Sequence changes and predicted binding in an antibody Fv against a STAS domain-containing protein from Hymenobacter

The target is a STAS domain-containing protein from Hymenobacter, and the sequence shown may be one domain of it: MATTATFTVHASSQQTNAGLSLRGSCHSTSAARQLEQAVSELLAAGRPFIWVDCRYLLFLSWHGQRAVFNAHQQARQAGCTLYWCGFTPSVRGQLADTGLHLLLNLLPAGSYQGPTALLKEPLPAALHTRTFKQ
The starting binder is an antibody Fv, made of a heavy-chain and a light-chain variable domain: VH: EVKLVESGEGLVKPGGSLKLSCAASGFTHNFLLMSWVRQTPEKRLDWVAYIYYKSDETYYADTVKGRFTISRDNARNTLYLQMSSLKSEDTAMYYCTRLGFKGFGGDFDVWGTGTTVTVSS VL: DIVMTQSQKFMSTSVGDRVSVTCKASQNIRNYVAWYQQKSGQSPKVVIYSASNRHSGVPDRFTGSGSGTDFTLTISNVQSEDLAEYFCHQYDTDPGTFGGGTKLEIK

Structure prediction before any mutation:
Amino acid sequence: MATTATFTVHASSQQTNAGLSLRGSCHSTSAARQLEQAVSELLAAGRPFIWVDCRYLLFLSWHGQRAVFNAHQQARQAGCTLYWCGFTPSVRGQLADTGLHLLLNLLPAGSYQGPTALLKEPLPAALHTRTFKQ
Amino acid sequence: EVKLVESGEGLVKPGGSLKLSCAASGFTHNFLLMSWVRQTPEKRLDWVAYIYYKSDETYYADTVKGRFTISRDNARNTLYLQMSSLKSEDTAMYYCTRLGFKGFGGDFDVWGTGTTVTVSS
Amino acid sequence: DIVMTQSQKFMSTSVGDRVSVTCKASQNIRNYVAWYQQKSGQSPKVVIYSASNRHSGVPDRFTGSGSGTDFTLTISNVQSEDLAEYFCHQYDTDPGTFGGGTKLEIK
């Protein structure tokens, strides 16, 4: 499995439109904290929705799934809906095995309505500089 | 009600080996991240290792890495801790634990009864 | 590793009183704190998680508070069955670490 792939979180926000793109493998407490912190920062602006691009997310360890659960709880407490768009079949399988898929708002990749800069492949090299040892 | 019962207690010389088992009962088909936590004679609690329900993710405390192996048999609802190269500082009561919220929480919401490991010359 | 400090090793109280057990983290751990109760001869049991949420079946007299670095477990209307040792635990940063414990004695 790609549990050693570098995990990166990319955020973009406009007035009411905000998003994240998750890439690589989230498999440490440090990586999990990055995801939770990115969501918390976007929530601070009082948004009704946050769009999460998941097309390039390869793996969620226990830490990763806990971070997704915590992000959902933070958003719910803030009155914000997270839309998780385009999970791979492998990651959807992970979420189904633990039941987390029943809690989340899952959408296909094509339903993403967040900032389109986050969908670019590849992202600029500066956006890939967050590396987490596991 | 989920219950965890450890076994495999022993008195072992330094450098020796011992395998602990943890039998789970009352399981309701929840997906679990299972763990070992130990309590020293001084009452200090130390986390030892985690294992994910698919056995594809294992995590170890630095003090036991390379010496201990956590494993599980989901068909038998059993968790194992294989200990080798034992040291006097490994002397403790060993608890089998489960994490809360079907494993999404970081708290230990079910603890076993404990089994004693003593390492002395 | 994050050090969790419970500065009071022993606390003495009477039935009906209010007592507070404190725990200080060596760095900001947000609200990722649990509290465990361990009665003599028994394994620990979780009473509080996420700093302030009571675990199922825990009496309302147990409340958790705090965030960041300073955390408190408060037991109001203390009962004789609350005689135990109480441990805090952080799970924000690997490895998860525990406080040294506070033994509550009931007079």
């Amino acid at each position: 499995m790609a549990t050693t792939a570098t995990f990166t979180v990319h955020a973009s926000s406009q007035q009411t439109n905000a998003g994240l793109s998750l890439r690589g493998s989230c498999h440490s407490t440090s990586a999990a904290r990055q995801l939770e912190q990115a969501v918390s920062e976007l929530l601070a602006a009082g948004r009704p929705f946050i769009w999460v691009d998941c097309r390039y997310l390869l793996f969620l360890s226990w830490h990763g799934q806990r971070a997704v659960f915590n992000a959902h709880q933070q958003a719910r407490q803030a009155g914000c809906t997270l839309y998780w768009c385009g999970f791979t079949p492998s990651v959807r399988g992970q979420l189904a095995d633990t039941g987390l898929h029943l809690l989340l708002n899952l959408l296909p990749a094509g339903s993403y309505q967040g900032p389109t800069a986050l969908l670019k492949e590849p992202l600029p090299a500066a956006l890939h500089t967050r590396t987490f040892k596991q | 009600e989920v219950k965890l019962v450890e076994s495999g207690e022993g008195l072992v010389k330094p450098g020796g080996s011992l395998k602990l088992s943890c039998a789970a009962s009352g399981f309701t088909h929840n997906f679990l991240l299972m763990s070992w936590v130990r309590q020293t004679p001084e009452k200090r609690l130390d986390w030892v290792a985690y294992i994910y329900y698919k056995s594809d993710e294992t995590y170890y405390a630095d003090t036991v890495k390379g010496r201990f192996t956590i494993s599980r048999d989901n068909a038998r609802n059993t968790l194992y801790l294989q200990m080798s190269s034992l040291k006097s500082e490994d002397t403790a009561m060993y608890y089998c634990t489960r994490l809360g919220f079907k494993g999404f929480g970081g708290d230990f919401d079910v603890w076993g009864t404990g089994t004693t490991v003593t390492v002395s010359s | 590793d994050i050090v969790m400090t419970q500065s009071q090793k022993f606390m003495s109280t009477s039935v009906g009183d209010r007592v507070s057990v404190t725990c200080k983290a060596s760095q900001n751990i947000r609200n990722y704190v649990a509290w465990y109760q361990q009665k003599s001869g028994q394994s620990p049991k979780v009473v509080i998680y996420s700093a302030s949420n009571r675990h199922s079946g825990v009496p309302d007299r147990f409340t958790g508070s705090g965030s960041g670095t300073d955390f408190t477990l408060t037991i109001s209307n203390v009962q004789s069955e609350d005689l135990a040792e109480y441990f805090c635990h952080q799970y924000d940063t690997d490895p998860g670490t525990f406080g040294g414990g506070t033994k509550l004695e009931i007079k």

Residues are numbered sequentially along each chain shown, so antibody positions do not follow a conventional numbering scheme. The structures and effects described here are computed by a structural model; they are likely, but no experiment has verified them.

The site on the target is largely helical, with neighbouring loops. It combines exposed aromatic and nonpolar residues, notably target Trp62, Phe69 and Leu100, with charged ones: Arg33, Glu36, Arg66 and Asp97. In the starting model, heavy-chain Leu33 and Tyr52 lie against Trp62, Phe101 and Phe104 reach Phe69, and Lys54 forms a salt bridge with Asp97. On the light chain, Arg30 pairs with Glu36, Asp92 pairs with Arg33, and Asp94 hydrogen-bonds to Thr29 and His63. This design serves as the first reference, and each candidate below is compared with the reference of its moment.

The first candidate combines heavy-chain G106V with light-chain R30Y. Gly106, in CDR-H3, only grazes target Arg66, while Arg30, in CDR-L1, forms a salt bridge with Glu36 despite sitting near the like-charged Arg33. The pair is predicted to be severely damaging, and the reference is retained. The model no longer places the binder reliably, so there are no new contacts to interpret. Loss of the charge pairing with Glu36 may contribute, but the two replacements cannot be separated.

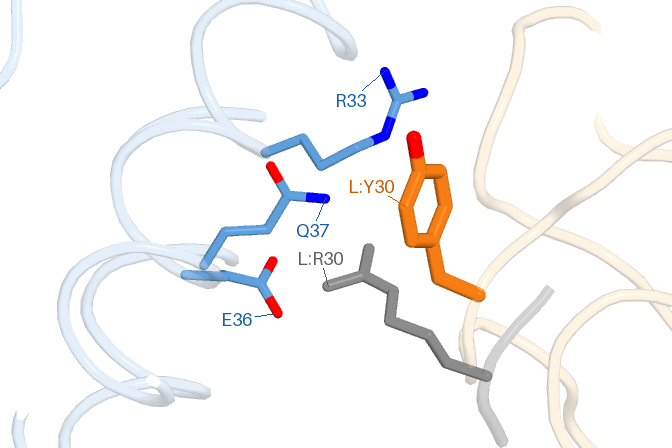
Close-up of light-chain R30Y, with the old side chain in gray, the new one in orange and target residues Arg33, Glu36 and Gln37 in blue. Dashes in these pictures mark polar contacts in a single prediction; the text goes by what most predictions agree on, which may be fewer bonds.

The next candidate carries heavy-chain G103F. Gly103, in CDR-H3, has only marginal contact with target Trp62. The candidate is predicted to bind more tightly, by a plain margin, and becomes the reference. Phe103 now lies against Phe69, and the whole pose shifts: Leu32 meets Asp97, Phe101 moves from Phe69 to Trp62, and Phe104 gains Arg66, while Tyr59 loses His63. An aromatic side chain probably suits this nonpolar patch better than glycine, which has none to offer.

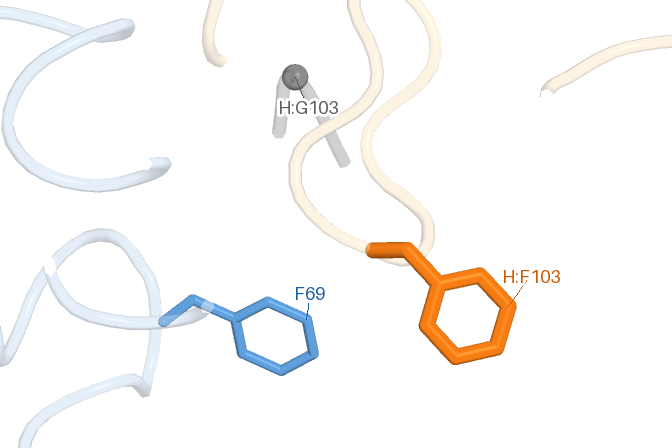
Close-up of heavy-chain G103F, with the old binder laid onto the new pose and target residue Phe69 drawn.

Heavy-chain L33V/Y50F follows. Leu33, in CDR-H1, lies against target Trp62, and Tyr50, in CDR-H2, sits at the margin of His63. This candidate is predicted to bind more weakly, so the reference stands. Val33 keeps its contact with Trp62, Phe50 has no lasting contact with the target, and Tyr52 gains Trp62. These contacts do not explain the loss.

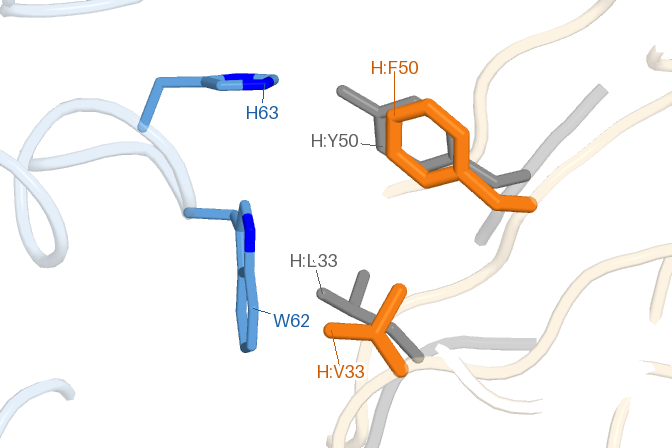
Close-up of heavy-chain L33V/Y50F, with target residues Trp62 and His63 drawn.

Heavy-chain F104L is examined alone. Phe104, in CDR-H3, touches target Trp62, Arg66, Phe69, Thr98 and Leu100. The replacement is predicted to be damaging, and the reference does not change. Of those five contacts, Leu104 keeps only Phe69. The smaller, non-aromatic side chain probably covers less of the surface.

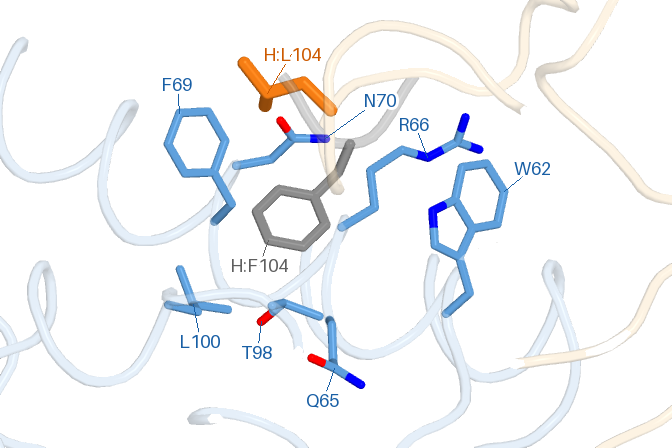
Close-up of heavy-chain F104L, with target residues Trp62, Gln65, Arg66, Phe69, Asn70, Thr98 and Leu100 drawn.

Another candidate joins heavy-chain Y52F/K54R with light-chain Y32F. In the reference, Tyr52 hydrogen-bonds to target Gln65, Lys54 forms a salt bridge with Asp97, and light-chain Tyr32 touches Arg66 and hydrogen-bonds to Asn70. Together the three are predicted to bind more weakly, and none is kept. Arg54 preserves the salt bridge and Phe52 turns to Trp62, but Phe32 retains only slight contact with Asn70, and Phe101 loses Trp62. The missing hydroxyl at light-chain position 32 may contribute, since phenylalanine cannot make tyrosine's side-chain hydrogen bond.

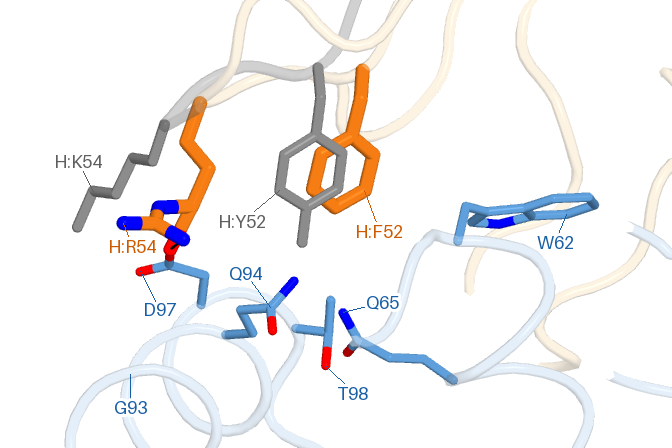
Close-up of heavy-chain Y52F/K54R, with target residues Trp62, Gln65, Gly93, Gln94, Asp97 and Thr98 drawn.

Heavy-chain Y52H/K54S is then paired with light-chain Y91N. Tyr52 and Lys54 hold target Gln65 and Asp97 as before, and Tyr91, in CDR-L3, contributes a backbone hydrogen bond to Arg66. The combination is predicted to be tolerated, with binding about the same, and the reference is left as it is. His52 and Ser54 keep only faint contact, with Trp62 and Asp97 respectively, whereas Asn91 preserves the backbone bond. Phe104 gains a backbone hydrogen bond to Arg66, which may offset some of what is lost, including contacts of Leu32 and Phe101 and a backbone bond from light-chain Asp92.

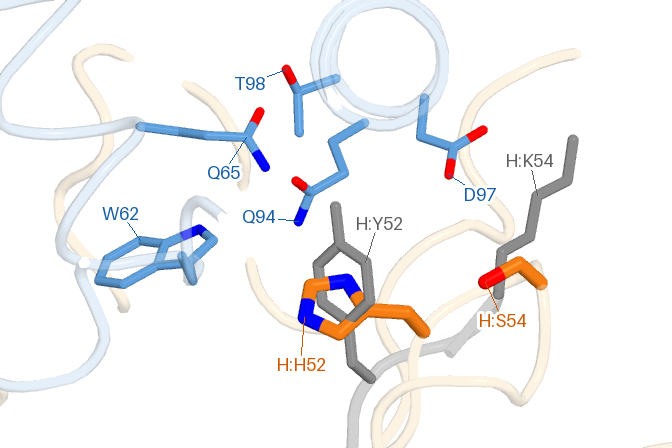
Close-up of heavy-chain Y52H/K54S, with target residues Trp62, Gln65, Gln94, Asp97 and Thr98 drawn.

Light-chain Y91D is made singly. Tyr91 reaches target Arg66 through its backbone. The replacement is predicted to be plainly advantageous and is carried forward. Asp91 keeps that backbone bond and adds a salt bridge with Arg66 and a hydrogen bond to His63. Elsewhere, heavy-chain Tyr52 now touches Ser61 and hydrogen-bonds to the backbone of Trp62, though Phe103 gives up Phe69. The gain is consistent with a negative charge placed beside a positive one.

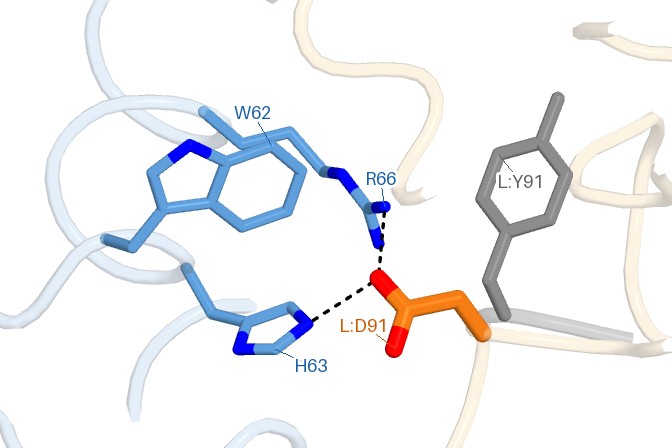
Close-up of light-chain Y91D, with target residues Trp62, His63 and Arg66 drawn.

Heavy-chain L99S alters a CDR-H3 residue that lies against target Trp62. It is predicted to be severely damaging, and the reference is kept. Ser99 has no steady contact with the target. Tyr52 also swaps its contacts with Ser61 and the Trp62 backbone for a hydrogen bond to Gln65, and Glu57 leaves Thr3. A short, polar serine probably cannot replace leucine's nonpolar contact with the tryptophan.

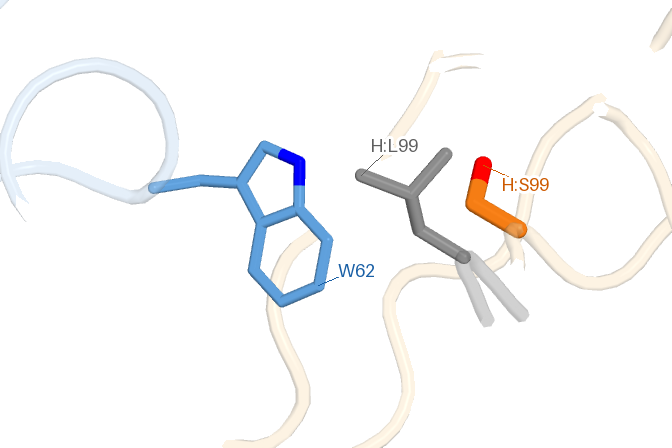
Close-up of heavy-chain L99S, with target residue Trp62 drawn.

The following candidate holds three light-chain replacements, R30Y/D91Y/D94L. Arg30 pairs with target Glu36, Asp91 with Arg66 and His63, and Asp94 hydrogen-bonds to Thr29. The set is predicted to bind far more weakly, and the reference remains in place. No reliable placement results, so the individual effects are hidden. All three remove a charge, and the loss of salt bridges to Glu36 and Arg66 is a plausible part of the cause.

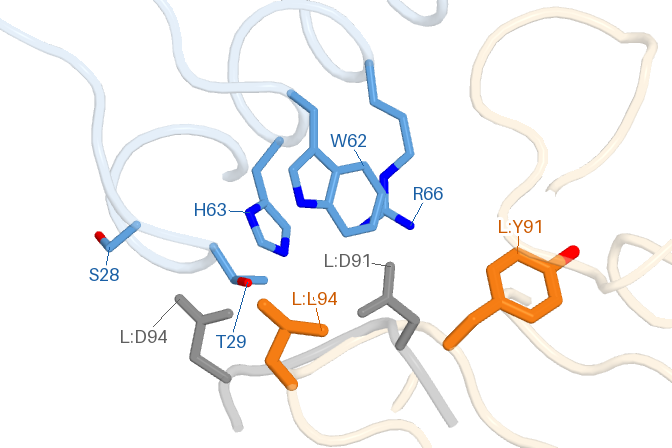
Close-up of light-chain D94L and D91Y, with target residues Ser28, Thr29, Trp62, His63 and Arg66 drawn.

Heavy-chain Y59W/F104I is combined with light-chain D91E. Tyr59 hydrogen-bonds to target His27, Phe104 spans Trp62, Gln65, Arg66 and Phe69, and Asp91 engages His63 and Arg66. This candidate, too, is predicted to be severely damaging, leaving the reference unchanged. Again the model offers no dependable pose. Exchanging the broad aromatic ring of Phe104 for isoleucine may matter, but the three effects cannot be told apart.

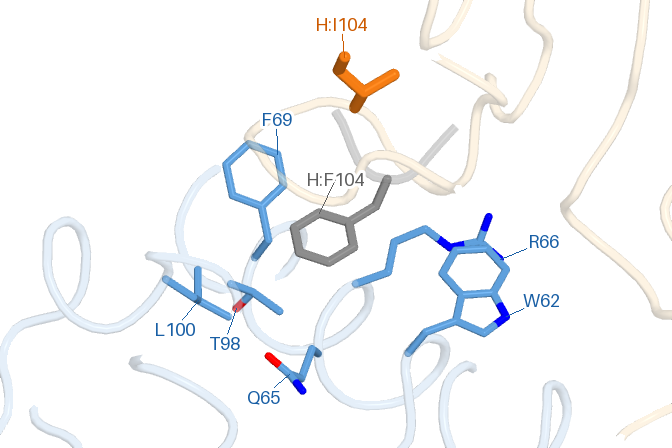
Close-up of heavy-chain F104I, with target residues Trp62, Gln65, Arg66, Phe69, Thr98 and Leu100 drawn.

Heavy-chain Y59L/G106N replaces the tyrosine bonded to target His27 and the glycine lying at the edge of Trp62 and Arg66. Binding is predicted to be weaker, and the reference persists. Leu59 makes no steady contact, which fits the loss of a side chain able to hydrogen-bond. Asn106 does touch Trp62, and Phe103 gains Phe69 and Leu100, but Phe104 loses Trp62 and Gln65. The separate contributions remain unknown.

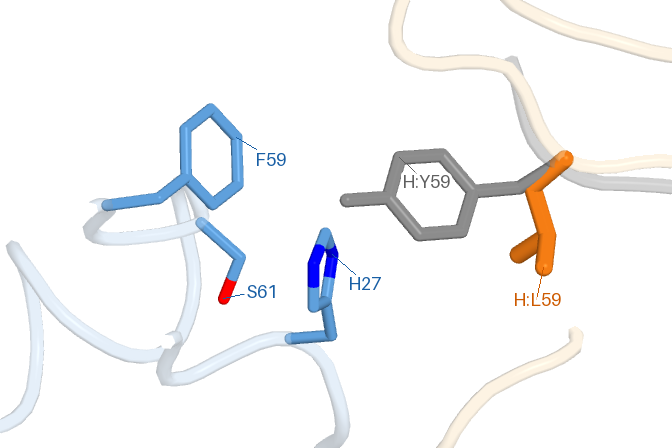
Close-up of heavy-chain Y59L, with target residues His27, Phe59 and Ser61 drawn.

Heavy-chain Y52E/K54R changes two CDR-H2 positions. Tyr52 touches target Phe59, Ser61 and Trp62 and hydrogen-bonds to the Trp62 backbone, while Lys54 forms its salt bridge with Asp97. The pair is predicted to bind more tightly, by a plain margin, and becomes the reference. Glu52 keeps the backbone-directed bond and its contacts with Phe59 and Ser61. Arg54 keeps the salt bridge and adds a hydrogen bond to the backbone of Gly93, and Tyr53 now meets Asp97. Arginine's greater length and hydrogen-bonding capacity may help, although the pair does not isolate it.

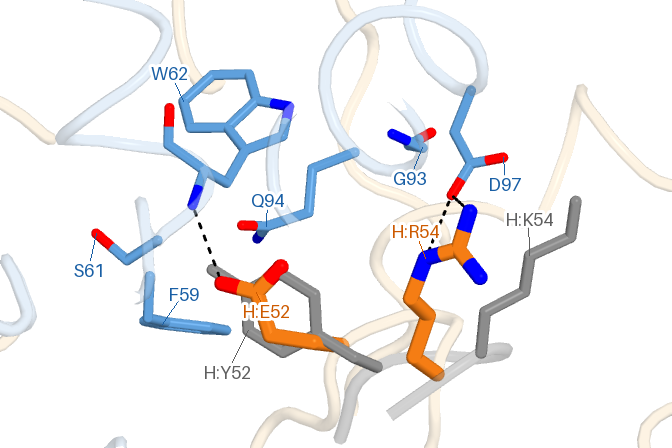
Close-up of heavy-chain Y52E/K54R, with target residues Phe59, Ser61, Trp62, Gly93, Gln94 and Asp97 drawn.

Heavy-chain L99Q returns to the leucine against target Trp62. By itself it is predicted to be severely damaging, and the reference holds. Gln99 finds no steady contact here. Although Glu52 gains Trp62, Arg54 loses its bond to the Gly93 backbone, and Glu57 and Tyr59 both lose His27. In this setting, the polar side chain does not appear to make up for leucine's nonpolar contact.

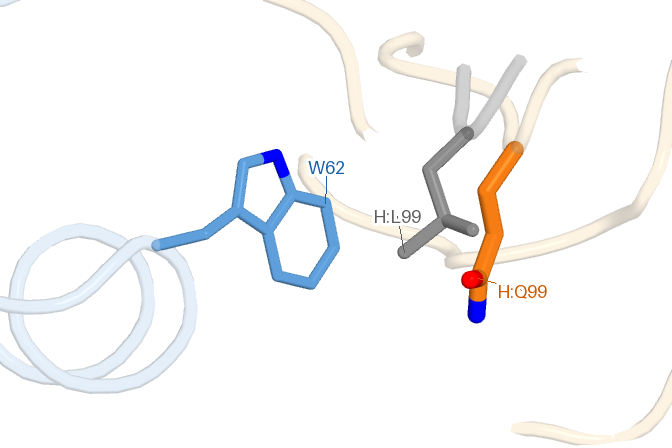
Close-up of heavy-chain L99Q, with target residue Trp62 drawn.

Heavy-chain Y53R replaces a CDR-H2 tyrosine that touches target Asp97. It is predicted to be tolerated, with no clear change in binding, and is not carried forward. Arg53 makes no steady contact despite its charge being opposite to that of Asp97. The salt bridge already supplied by Arg54 may leave little for a second arginine to add.

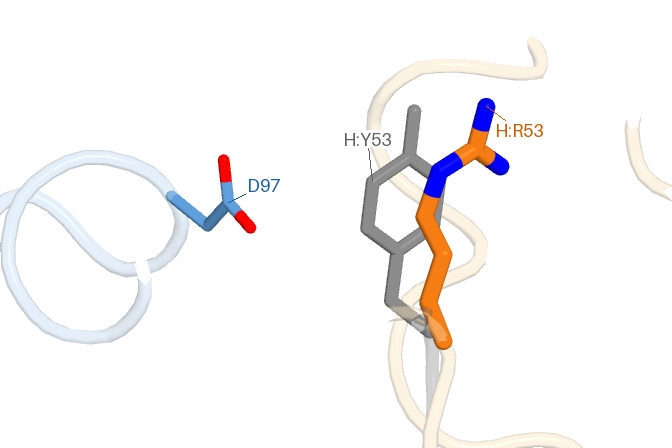
Close-up of heavy-chain Y53R, with target residue Asp97 drawn.

Heavy-chain Y50D/E57Y/L99Q brings together three replacements. Tyr50 has no steady contact, Glu57 hydrogen-bonds to target Thr3 and touches His27 and Phe59, and Leu99 lies against Trp62. The combination is predicted to be plainly advantageous and becomes the reference. Asp50 still lacks a steady target contact, and Tyr57 retains His27 and Phe59. Gln99 now both touches and hydrogen-bonds to Trp62, while Leu32 gains Trp62. The effect of glutamine at position 99 therefore seems to depend on its surroundings, though which partner makes the difference is not resolved.

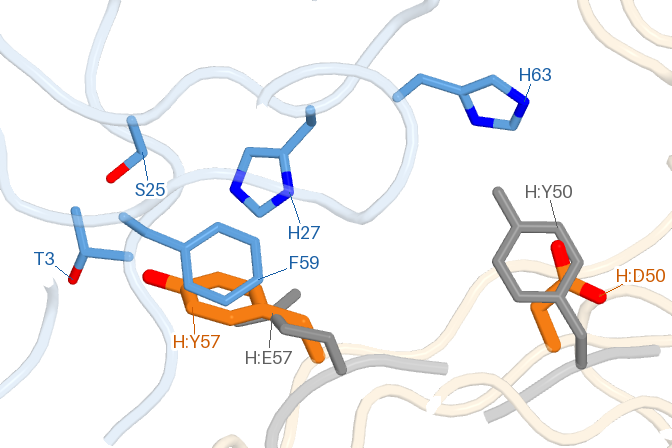
Close-up of heavy-chain E57Y/Y50D, with target residues Thr3, Ser25, His27, Phe59 and His63 drawn.

Heavy-chain F103G/F104L is joined with light-chain D91Y. Phe103 lies against target Phe69, Phe104 covers a wide area from Trp62 to Leu100, and Asp91 pairs with Arg66 and bonds to His63. The candidate is predicted to bind far more weakly, and the reference is retained. Gly103 only skims Arg66, Leu104 keeps just Arg66 and Phe69, and Tyr91 retains only its backbone bond. Gln99 and Leu32 also lose Trp62. Reduced aromatic contact and the lost salt bridge are both plausible causes, without being separable.

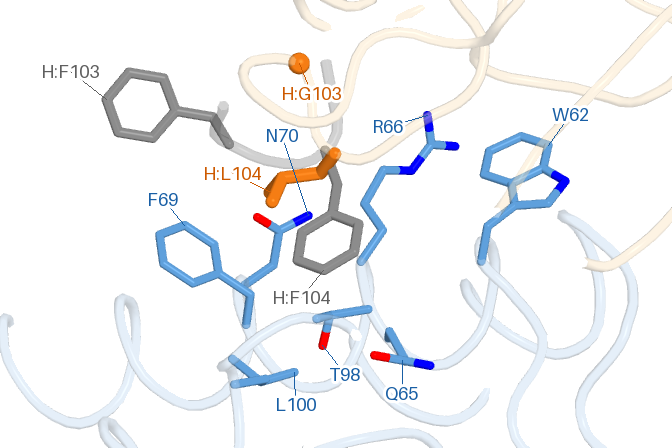
Close-up of heavy-chain F104L/F103G, with target residues Trp62, Gln65, Arg66, Phe69, Asn70, Thr98 and Leu100 drawn.

The best design overall is thus the reference carrying heavy-chain Y50D/Y52E/K54R/E57Y/L99Q/G103F and light-chain Y91D, which is predicted to bind far more tightly than the starting Fv: VH: EVKLVESGEGLVKPGGSLKLSCAASGFTHNFLLMSWVRQTPEKRLDWVADIEYRSDYTYYADTVKGRFTISRDNARNTLYLQMSSLKSEDTAMYYCTRQGFKFFGGDFDVWGTGTTVTVSS VL: DIVMTQSQKFMSTSVGDRVSVTCKASQNIRNYVAWYQQKSGQSPKVVIYSASNRHSGVPDRFTGSGSGTDFTLTISNVQSEDLAEYFCHQDDTDPGTFGGGTKLEIK

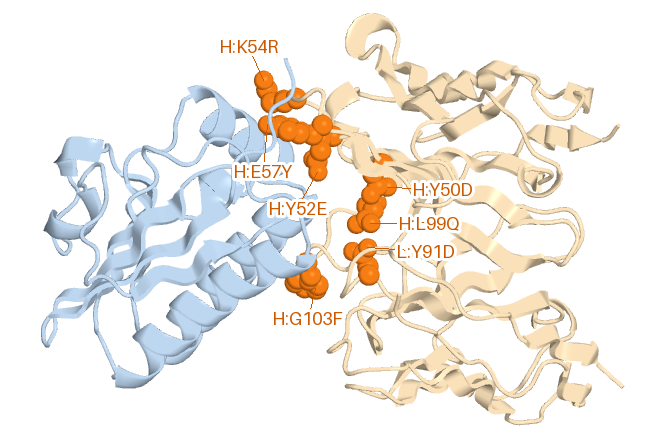
The whole final complex, with the target in pale blue, the binder in pale orange and the side chains that differ from the start as orange spheres.

The predictions favor a binder that covers the target's nonpolar patch with aromatic side chains and answers the surrounding charges with opposite ones. Heavy-chain position 104 calls for phenylalanine: leucine alone is predicted to weaken binding, and isoleucine appears only in a failed combination. Position 103 also favors phenylalanine over glycine, near Phe69. At light-chain position 91, aspartate suits Arg66 and His63; tyrosine is the weaker choice in the direct comparison, and glutamate is untested alone.

Around Trp62, heavy-chain position 99 needs a side chain that maintains contact. Leucine does so, serine does not, and glutamine is favored only alongside Y50D/E57Y. At position 54, a positive charge facing Asp97 is a reasonable choice, with arginine also reaching Gly93, but the tolerated K54S combination shows that the need is not absolute. Glutamate at position 52 is supported only together with that arginine. Position 53 appears permissive.

On the light chain, keeping Arg30 opposite Glu36, Asp94 near Thr29 and Tyr32 near Asn70 is prudent, although their replacements were tested only in combinations. The same caution applies to heavy-chain Tyr59 near His27. What the predictions most clearly advise against is trimming Phe104 or replacing Leu99 with a polar residue without compensating changes.